Engineer: The target is a NUDIX hydrolase from Maritalea: MAEFFDNLKDAPPINQPLAQGSVSMVFLGDSVLMEKRSDNGQWSFPGGRAEPGEAPEVCAARELEEETGLAGLTLEFVTLFDNPGSIGAYDDGNVVQTHMSVFAAELTQMPALHISEESTQLKFISLAELRQIDLAASHNPIRKLATDLLSKAAT

The starting antibody Fv, numbered sequentially along each chain, is: VH: EVQLVESGGGLVQPDGSLRLSCAVSGYRDVSDYIMNWIRQTPGKGLEWVASVDPYDSTFYNPSVKGRITISRDGSKNTFYLQMNSLRAEDTAVYYCAKYLSYSDEELRGVWGQGTLVTVSS VL: DIQLTQSPSSLSASVGDRVTITCRASKSRGPILGNLLNWYQQKPGRAPKLLIYAASDLQSGVPSRFSGSGSGTHFTLTISSLQPEDFATYYCQQLHNYLWTFGQGTKVEIK

The two are predicted to dock like this:
């Protein structure tokens, strides 16, 4: 079990090498694909840590397929969350900063989804609901970006 | 505070070579950034030249492919633009810039002040 | 390949005028991702300065007389009441897949 932070002020001191990760914003209409984690009951965007030597776009595609069953999407690089990105404090005392490469895709039709064992829910969350869900803290900046983009498209 | 300082510009003959440097100082190590070279001419305005990511993947404008190489040296906090077979149209002010952060206002819009490259006729 | 076209290429205005600059993308990236569009101000001899990001978000430290609007393929930068320090060239810009695409620029001159 880990506690996640999106800022240096609230997190314990980082004591591990910098890690890399990727996350995906998959949009459909006024909604974005979200998963509810089975381990902590919080919502998150599909994504995870890169494997050694794994390019960020490969990581994004792999995590998206593993967690949601979506394969073959063209994922566009959007931005890097690197100040600080994600900070995880683990039960073993390790505190790891992860830089998060953010990718996106825009769908026009509902895809077939396949929930993984790591999640209890997997669905497209509307703009209104996205603002309210209990989100992993490290994903707060991603929610802010997704919310901002969705609200602008609605007008 | 992150600061970017370009150097290595100057006068060069056609078909010559030049290496530009971008020194990075402040909050972050150069190995953690997506870094970019942007050039500016009166005729073409602002034009993206090249990018390098933290994984050393490189991306180039087709107009410079094969003649220009972007690289970095994490041990020196420095990015480079190696420019070969220079032409008159390569005359420009060259800026280095960090890829825009949507999450952190202090890291949005970080640019150097530029270095002038002049390819004599 | 997306190209950005600004209009007008130049304009003359007086202090206090409302100024509107448009930016058109040659191709839609979709109604959501198309809004990843930025505006820069550049004065002679200076690096570009970010004004607006994500179509309409004001960068910290930028005066509130600057605003961005639009979506999809049409975007507008507005200066509600032009000030002496606003005479500059303005660029729109998109980032996608590590690529930087710039408009050709709009020069705002004093009348």
């Amino acid at each position: 079990m880990a506690e996640f932070f999106d800022n240096l002020k609230d997190a314990p001191p980082i004591n591990q090498p910098l890690a890399q990760g990727s996350v995906s914003m998959v949009f459909l209409g006024d909604s974005v694909l979200m998963e509810k984690r089975s381990d902590n009951g919080q919502w998150s965007f599909p994504g995870g840590r890169a494997e050694p030597g794994e390019a960020p776009e490969v990581c994004a595609a792999r995590e998206l397929e593993e967690e949601t069953g979506l394969a073959g999407l063209t994922l566009e690089f959007v931005t890097l969350f690197d100040n600080p990105g994600s900070i995880g404090a683990y039960d073993d005392g390790n505190v790891v900063q992860t830089h998060m490469s953010v990718f996106a895709a825009e769908l026009t039709q509902m895809p077939a989804l396949h929930i993984s064992e790591e999640s209890t829910q997997l669905k497209f969350i509307s703009l209104a609901e996205l603002r309210q869900i209990d989100l992993a803290a490290s994903h707060n900046p991603i929610r802010k970006l997704a919310t901002d983009l969705l609200s602008k498209a609605a007008t | 505070e992150v600061q970017l300082v370009e150097s290595g510009g100057g006068l060069v003959q056609p078909d010559g070579s030049l290496r530009l440097s971008c020194a990075v100082s402040g909050y972050r190590d150069v190995s953690d950034y997506i870094m970019n070279w942007i050039r500016q001419t009166p005729g073409k305005g602002l034009e993206w030249v090249a990018s390098v990511d933290p994984y050393d993947s490189t991306f180039y404008n087709p107009s410079v492919k094969g003649r220009i190489t972007i690289s970095r040296d994490g041990s020196k906090n420095t990015f480079y633009l190696q420019m070969n077979s220079l032409r008159a149209e390569d005359t420009a002010v060259y800026y280095c810039a960090k890829y825009l952060s949507y999450s952190d206002e202090e890291l949005r819009g970080v640019w150097g002040q530029g270095t002038l490259v002049t390819v004599s006729s | 390949d997306i190209q950005l076209t600004q209009s007008p290429s130049s304009l003359s205005a007086s202090v206090g005028d409302r100024v509107t600059i448009t930016c058109r993308a040659s191709k839609s990236r979709g109604p959501i991702l198309g809004n990843l569009l930025n505006w820069y101000q550049q004065k002679p001899g200076r690096a570009p300065k970010l004004l607006i990001y994500a179509a309409s978000d004001l960068q910290s430290g930028v005066p509130s007389r600057f605003s961005g609007s639009g979506s999809g393929t049409h975007f507008t930068l507005t200066i509600s009441s032009l000030q002496p320090e606003d005479f500059a060239t303005y660029y729109c810009q998109q980032l996608h897949n590590y690529l930087w695409t710039f408009g050709q620029g709009t020069k705002v001159e004093i009348k």

Analyst: The structures are modelled rather than measured, so every effect on binding is a prediction.

Engineer: VH L100 hydrogen-bonds through its backbone to target T79, VH Y102 rests on target T79 and L145, and VL L33 contacts target F27, A104 and E106. Is VH L100->V/VH Y102->H/VL L33->F a weaker or stronger partner?

Analyst: Much weaker, by prediction. VH V100 loses the T79 bond, VH H102 moves to target F81, and VL F33 leaves F27 while gaining target E76 and A105. The lost contacts may explain the drop, but no replacement can be singled out.

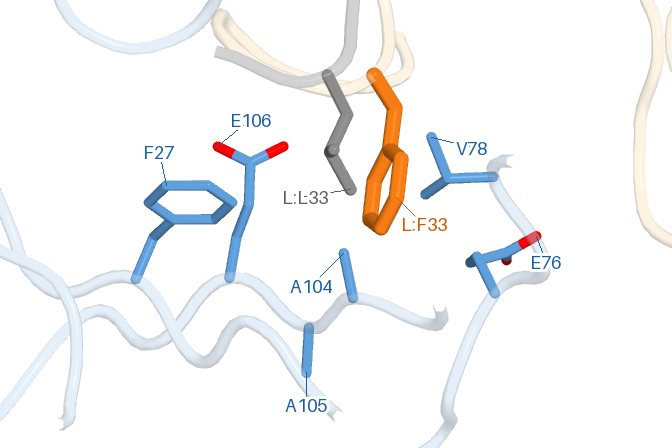
VL L33->F, with the old side chain gray, the new one orange, and target residues including F27, A104 and E106 blue. In every panel, a dashed line is a polar contact in that particular model; a bond that most other predictions lack is treated as absent in the text.

Engineer: VH D32 lies against target H99. Does VH D32->N hold the target more firmly than the parent, our best design so far?

Analyst: No, about as firmly in the model. Asparagine keeps that contact, suggesting the charge is dispensable.

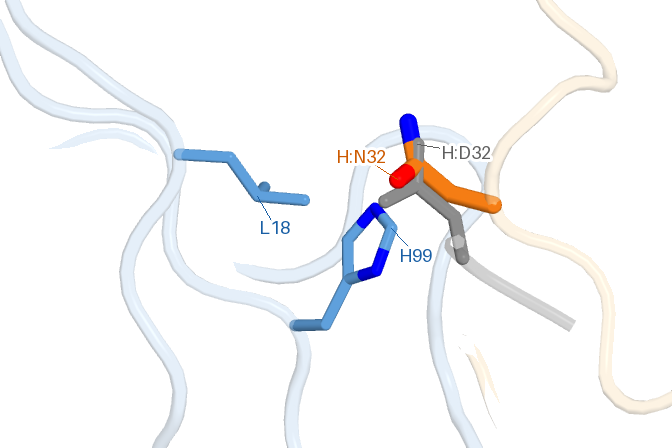
VH D32->N with target L18 and H99.

Engineer: VH D104 hydrogen-bonds to target N83, while VH Y33 and VL S56 only graze target D82 and K152, respectively. Is VH Y33->D/VH D104->E/VL S56->T predicted to be an improvement?

Analyst: No, roughly equal. VH E104 touches N83 without the bond, VH D33 sits near the like-charged D82, and VL T56 stays peripheral. That hydrogen bond seems inessential.

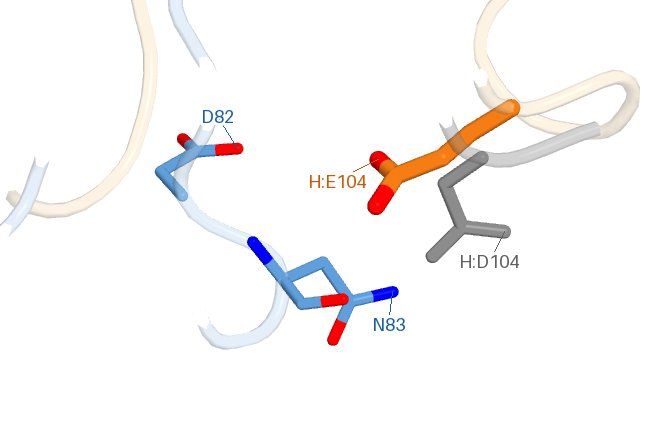
VH D104->E with target D82 and N83.

Engineer: VH D32 meets target H99, VL I32 nestles among target F27, E106, L149 and L150, and VL D57 pairs with target K152 near D148. How does VH D32->V/VL I32->A/VL D57->S affect affinity?

Analyst: There is no discernible predicted effect. VL A32 retains F27, L149 and a backbone bond to E106. VL S57 drops both the salt bridge and the like-charge pairing, while VH V32 adds target D82. Gains and losses may cancel.

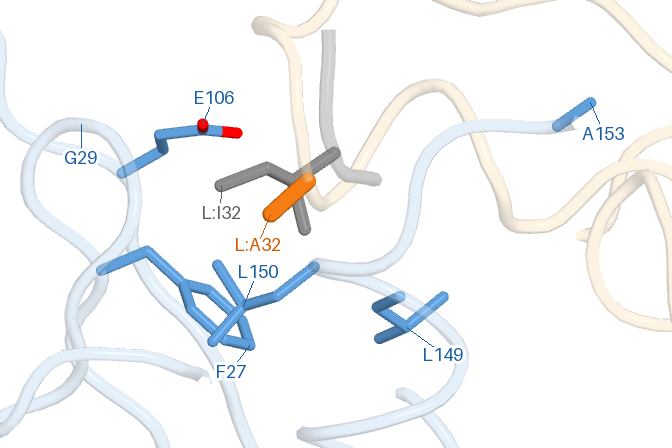
VL I32->A with target F27, E106, L149 and L150.

Engineer: VL A55 has no consistent contact with the target. How does VL A55->L change binding?

Analyst: It boosts predicted binding, and this design becomes the parent. The longer side chain reaches from CDR-L2 to target K152, probably covering the hydrocarbon part of the lysine.

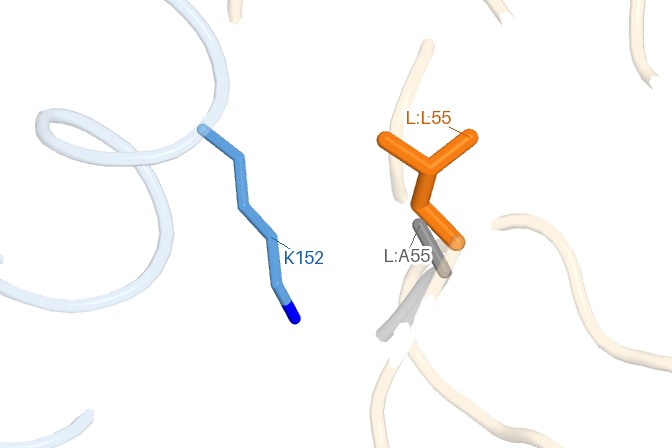
VL A55->L with target K152.

Engineer: VH P54, in CDR-H2, leans on target L80. Is it correct that VH P54->Y outperforms the parent?

Analyst: No, predicted performance is on par. Tyrosine keeps L80, adds target Q20 and P56, and hydrogen-bonds to target S101. However, VH I34 loses L80 and VH Y55 loses its packing with Q20, so the ring may just redistribute contact.

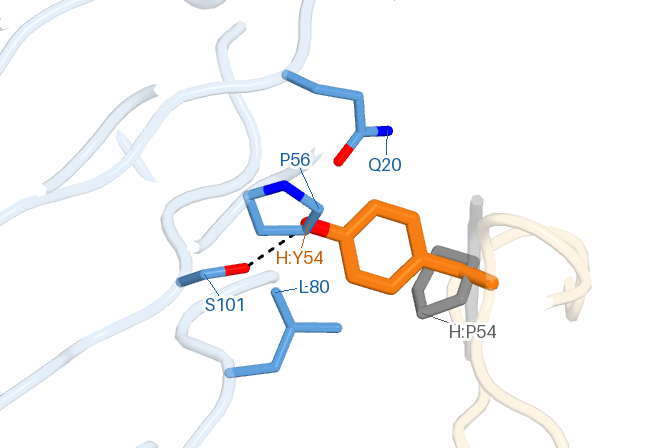
VH P54->Y with target Q20, P56, L80 and S101.

Engineer: VL G30 skims target E106, VL L33 contacts target A104 and E106, and VL N97 touches target E76 and bonds to the target F77 backbone. Is VL G30->R/VL L33->R/VL N97->K a weaker or stronger partner?

Analyst: Far weaker, the prediction says. VL R30 meets E76 and VL R33 forms a salt bridge with E106, but the pose shifts. VL positions 32 and 33 lose their backbone bonds to E106, and VL K97 hardly reaches F77. A new charge pair apparently cannot compensate.

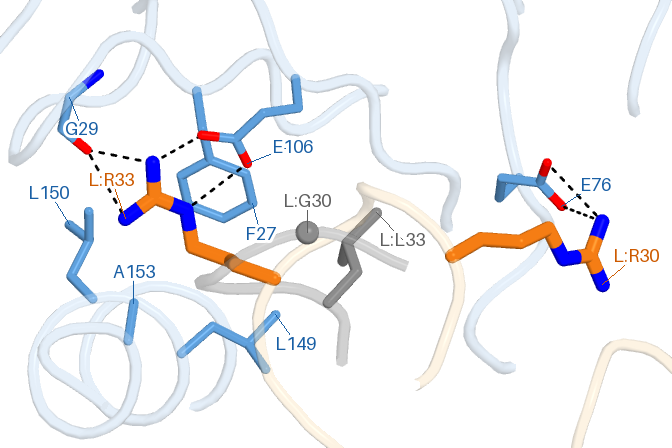
VL L33->R/VL G30->R with target F27, G29, E76 and E106.

Engineer: VH I34 rests on target F77 and L80, VL I32 on target F27, E106 and L149, and VL L33 on target A104 and E106. Does VH I34->Y/VL I32->Y/VL L33->E bind more firmly than the parent?

Analyst: No, it is expected to bind much less firmly. Its placement on the target is too uncertain for contacts to explain why. Crowding by the rings or repulsion from E106 is only a guess.

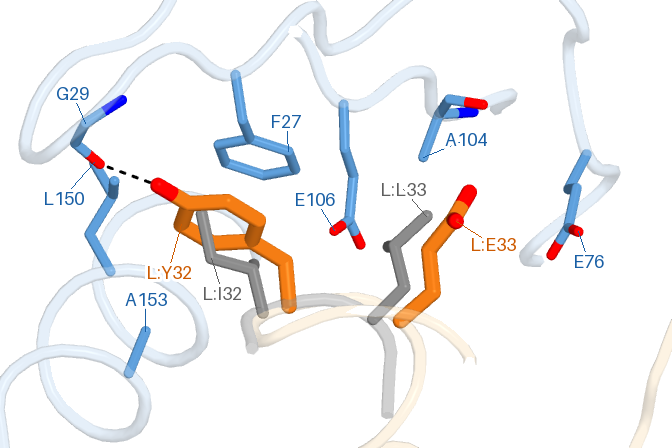
VL I32->Y/VL L33->E with target F27, A104 and E106.

Engineer: VL P31 brushes target E106 and A153, VL I32 contacts target F27, E106 and L149, and VL N97 bonds to the target F77 backbone. Would VL P31->N/VL I32->N/VL N97->Y be an improvement?

Analyst: No, a large predicted step backward. Both new asparagines hydrogen-bond to E106, but VL N32 loses L149, and VL Y97 lies against F77 without the bond. Either loss could matter.

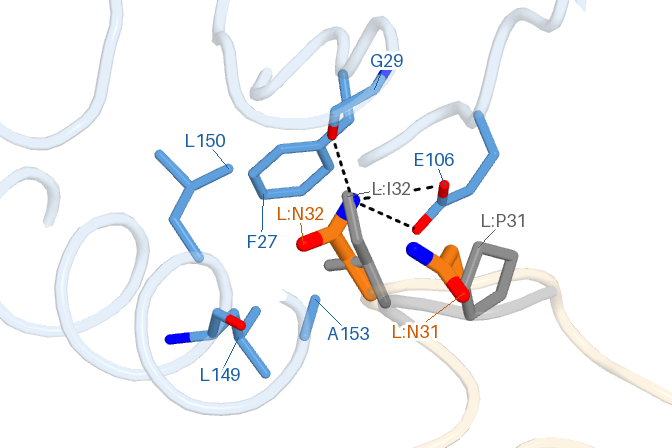
VL I32->N/VL P31->N with target F27, E106 and L149.

Engineer: VH Y55 covers target Q20 and P56, VH S103 touches target F81, and VL P31 grazes target E106 and A153. What does VH Y55->W/VH S103->D/VL P31->I do to affinity?

Analyst: Computed affinity increases, and all three replacements enter the parent. VH W55 keeps the packing and hydrogen-bonds to Q20. VH D103 bonds to the backbone of target D82 and N83, despite D82's like charge, and the VL I31 backbone bonds to E106. VH S101 also gains bonds to target L80 and D82. This wider network plausibly helps, though the credit cannot be divided.

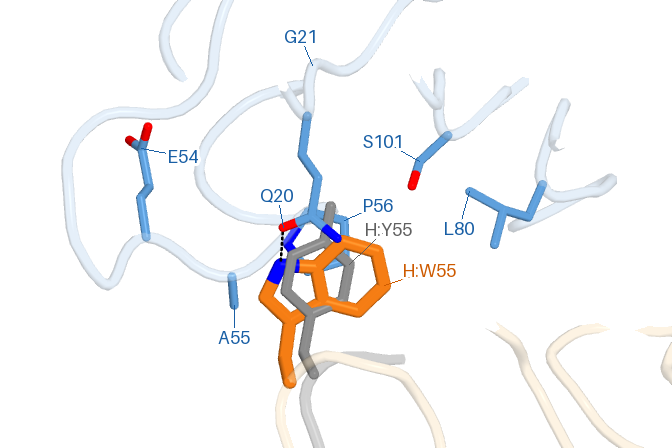
VH Y55->W with target Q20, P56 and L80.

Engineer: VL I31 and VL L33 bond through their backbones to target E106, the latter also touching target A104, and VL H96 meets target E76. How does VL I31->D/VL L33->I/VL H96->Y change binding?

Analyst: It leaves modelled binding about as is. Those contacts persist, and VL I33 adds packing with target A105 and E106. VL position 31 may be tolerant because its backbone makes the contact.

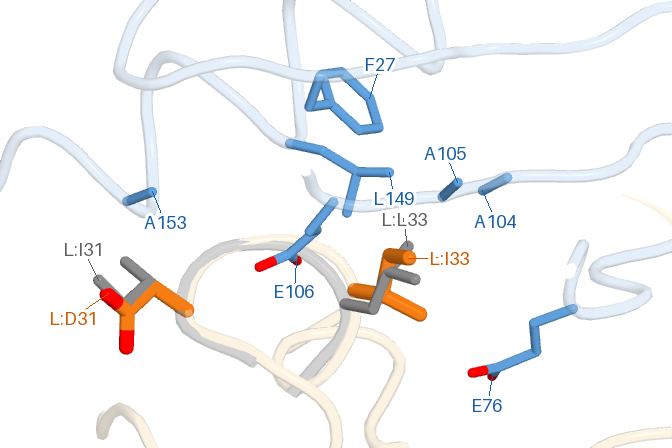
VL L33->I/VL I31->D with target A104, A105 and E106.

Engineer: VL D57 forms a salt bridge with target K152, close to target D148. Does VL D57->E outperform the parent?

Analyst: No, they are predicted to be level. Glutamate's extra reach adds a salt bridge to target K144, but D148 remains close and VL A54 loses its backbone bond to K152, perhaps offsetting the gain.

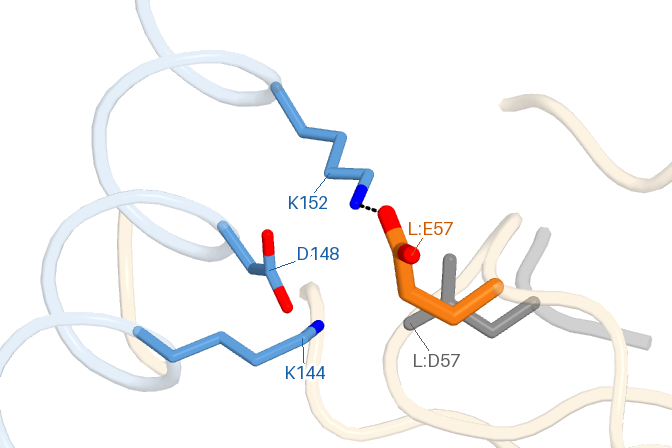
VL D57->E with target K144, D148 and K152.

Engineer: VH Y99 sits against target F77, VL L33 contacts target A104 and E106, and VL N97 engages target E76 and F77. Is VH Y99->F/VL L33->T/VL N97->W weaker or stronger?

Analyst: Much weaker in the model. VH F99 keeps F77, but VL T33 gives up A104 while adding a bond to E106. VL W97 spreads over target E57, F77 and F103 without bonding to the F77 backbone. Extra aromatic surface seems a poor substitute for what is lost.

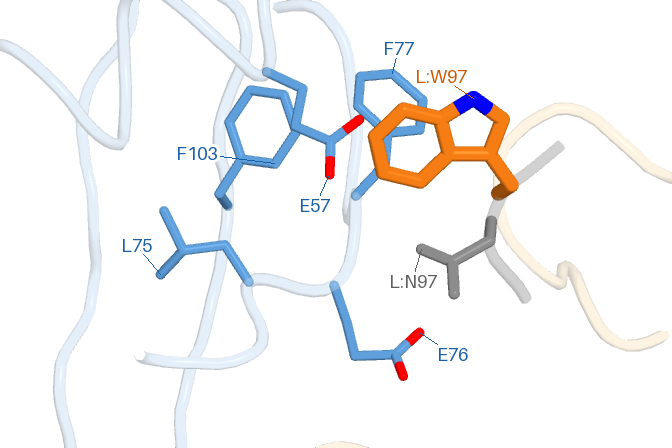
VL N97->W with target E57, F77 and F103.

Engineer: VH L100, in CDR-H3, makes a backbone hydrogen bond to target T79. Does VH L100->A hold the target more firmly?

Analyst: No, the predicted hold is far looser. Alanine has no stable contact, and neighbouring VH S101 loses its bonds to target L80 and D82. Leucine's side chain probably supports the loop shape that aligns these bonds, which also fits the lost T79 bond with valine.

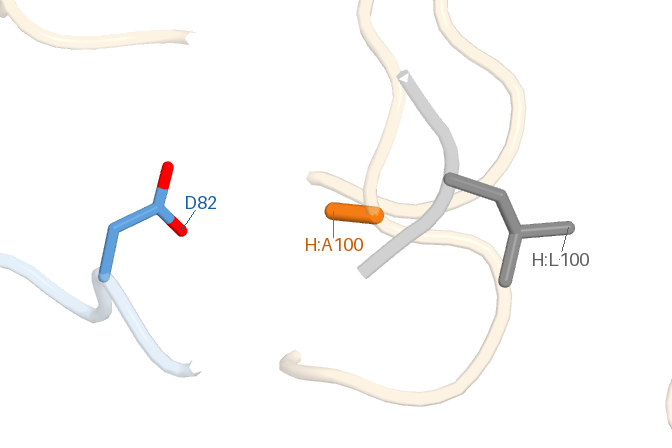
VH L100->A with target D82.

Engineer: VH Y33, in CDR-H1, now rests on target D82 and H99. Is VH Y33->R an improvement?

Analyst: No, the predictions are roughly equal. Arginine forms a salt bridge with D82 and bonds to its backbone but gives up H99, possibly an even trade.

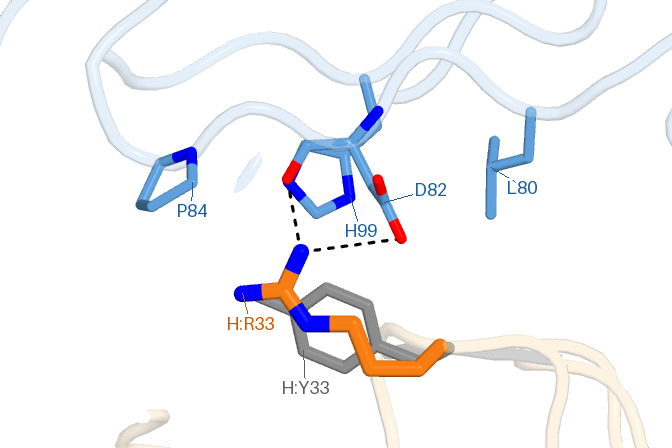
VH Y33->R with target D82 and H99.

Engineer: Which design is best overall?

Analyst: The one carrying VH Y55->W/VH S103->D/VL P31->I/VL A55->L, predicted to bind better than the start: VH: EVQLVESGGGLVQPDGSLRLSCAVSGYRDVSDYIMNWIRQTPGKGLEWVASVDPWDSTFYNPSVKGRITISRDGSKNTFYLQMNSLRAEDTAVYYCAKYLSYDDEELRGVWGQGTLVTVSS VL: DIQLTQSPSSLSASVGDRVTITCRASKSRGIILGNLLNWYQQKPGRAPKLLIYALSDLQSGVPSRFSGSGSGTHFTLTISSLQPEDFATYYCQQLHNYLWTFGQGTKVEIK

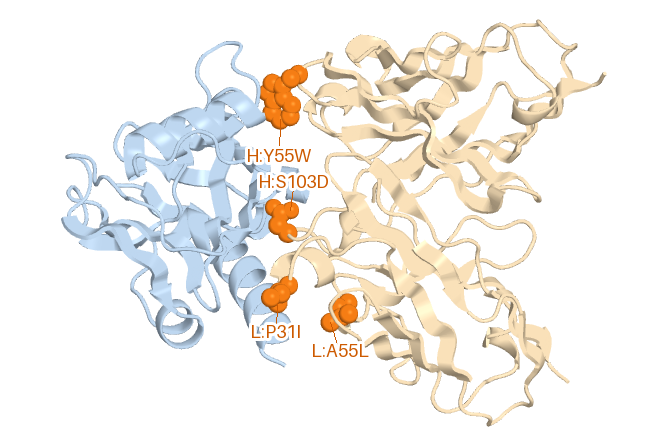
The final complex, with the target pale blue, the binder pale orange and the changed side chains as orange spheres.

Engineer: What does this target want from a binder?

Analyst: The predictions favor hydrogen bonds along target residues 77 to 83, supported by nonpolar packing. Keep leucine at VH 100, where alanine alone is very costly. Keep the small polar asparagine at VL 97 too: lysine, tyrosine and tryptophan all lose its bond to the target F77 backbone in designs that fare far worse, though always alongside other replacements.

In CDR-L1, the models favor backbone bonds from VL 31 to 33 to target E106, with aliphatic side chains beside them: isoleucine or alanine at VL 32, and leucine or isoleucine at VL 33. Aromatic, polar or charged residues at those two positions appear only in much poorer combinations and look best avoided.

Leucine at VL 55, against target K152, is the one isolated predicted gain. Tryptophan at VH 55, aspartate at VH 103 and isoleucine at VL 31 are favored as a set. Extra salt bridges or aromatic contacts bring no predicted benefit where they displace existing interactions.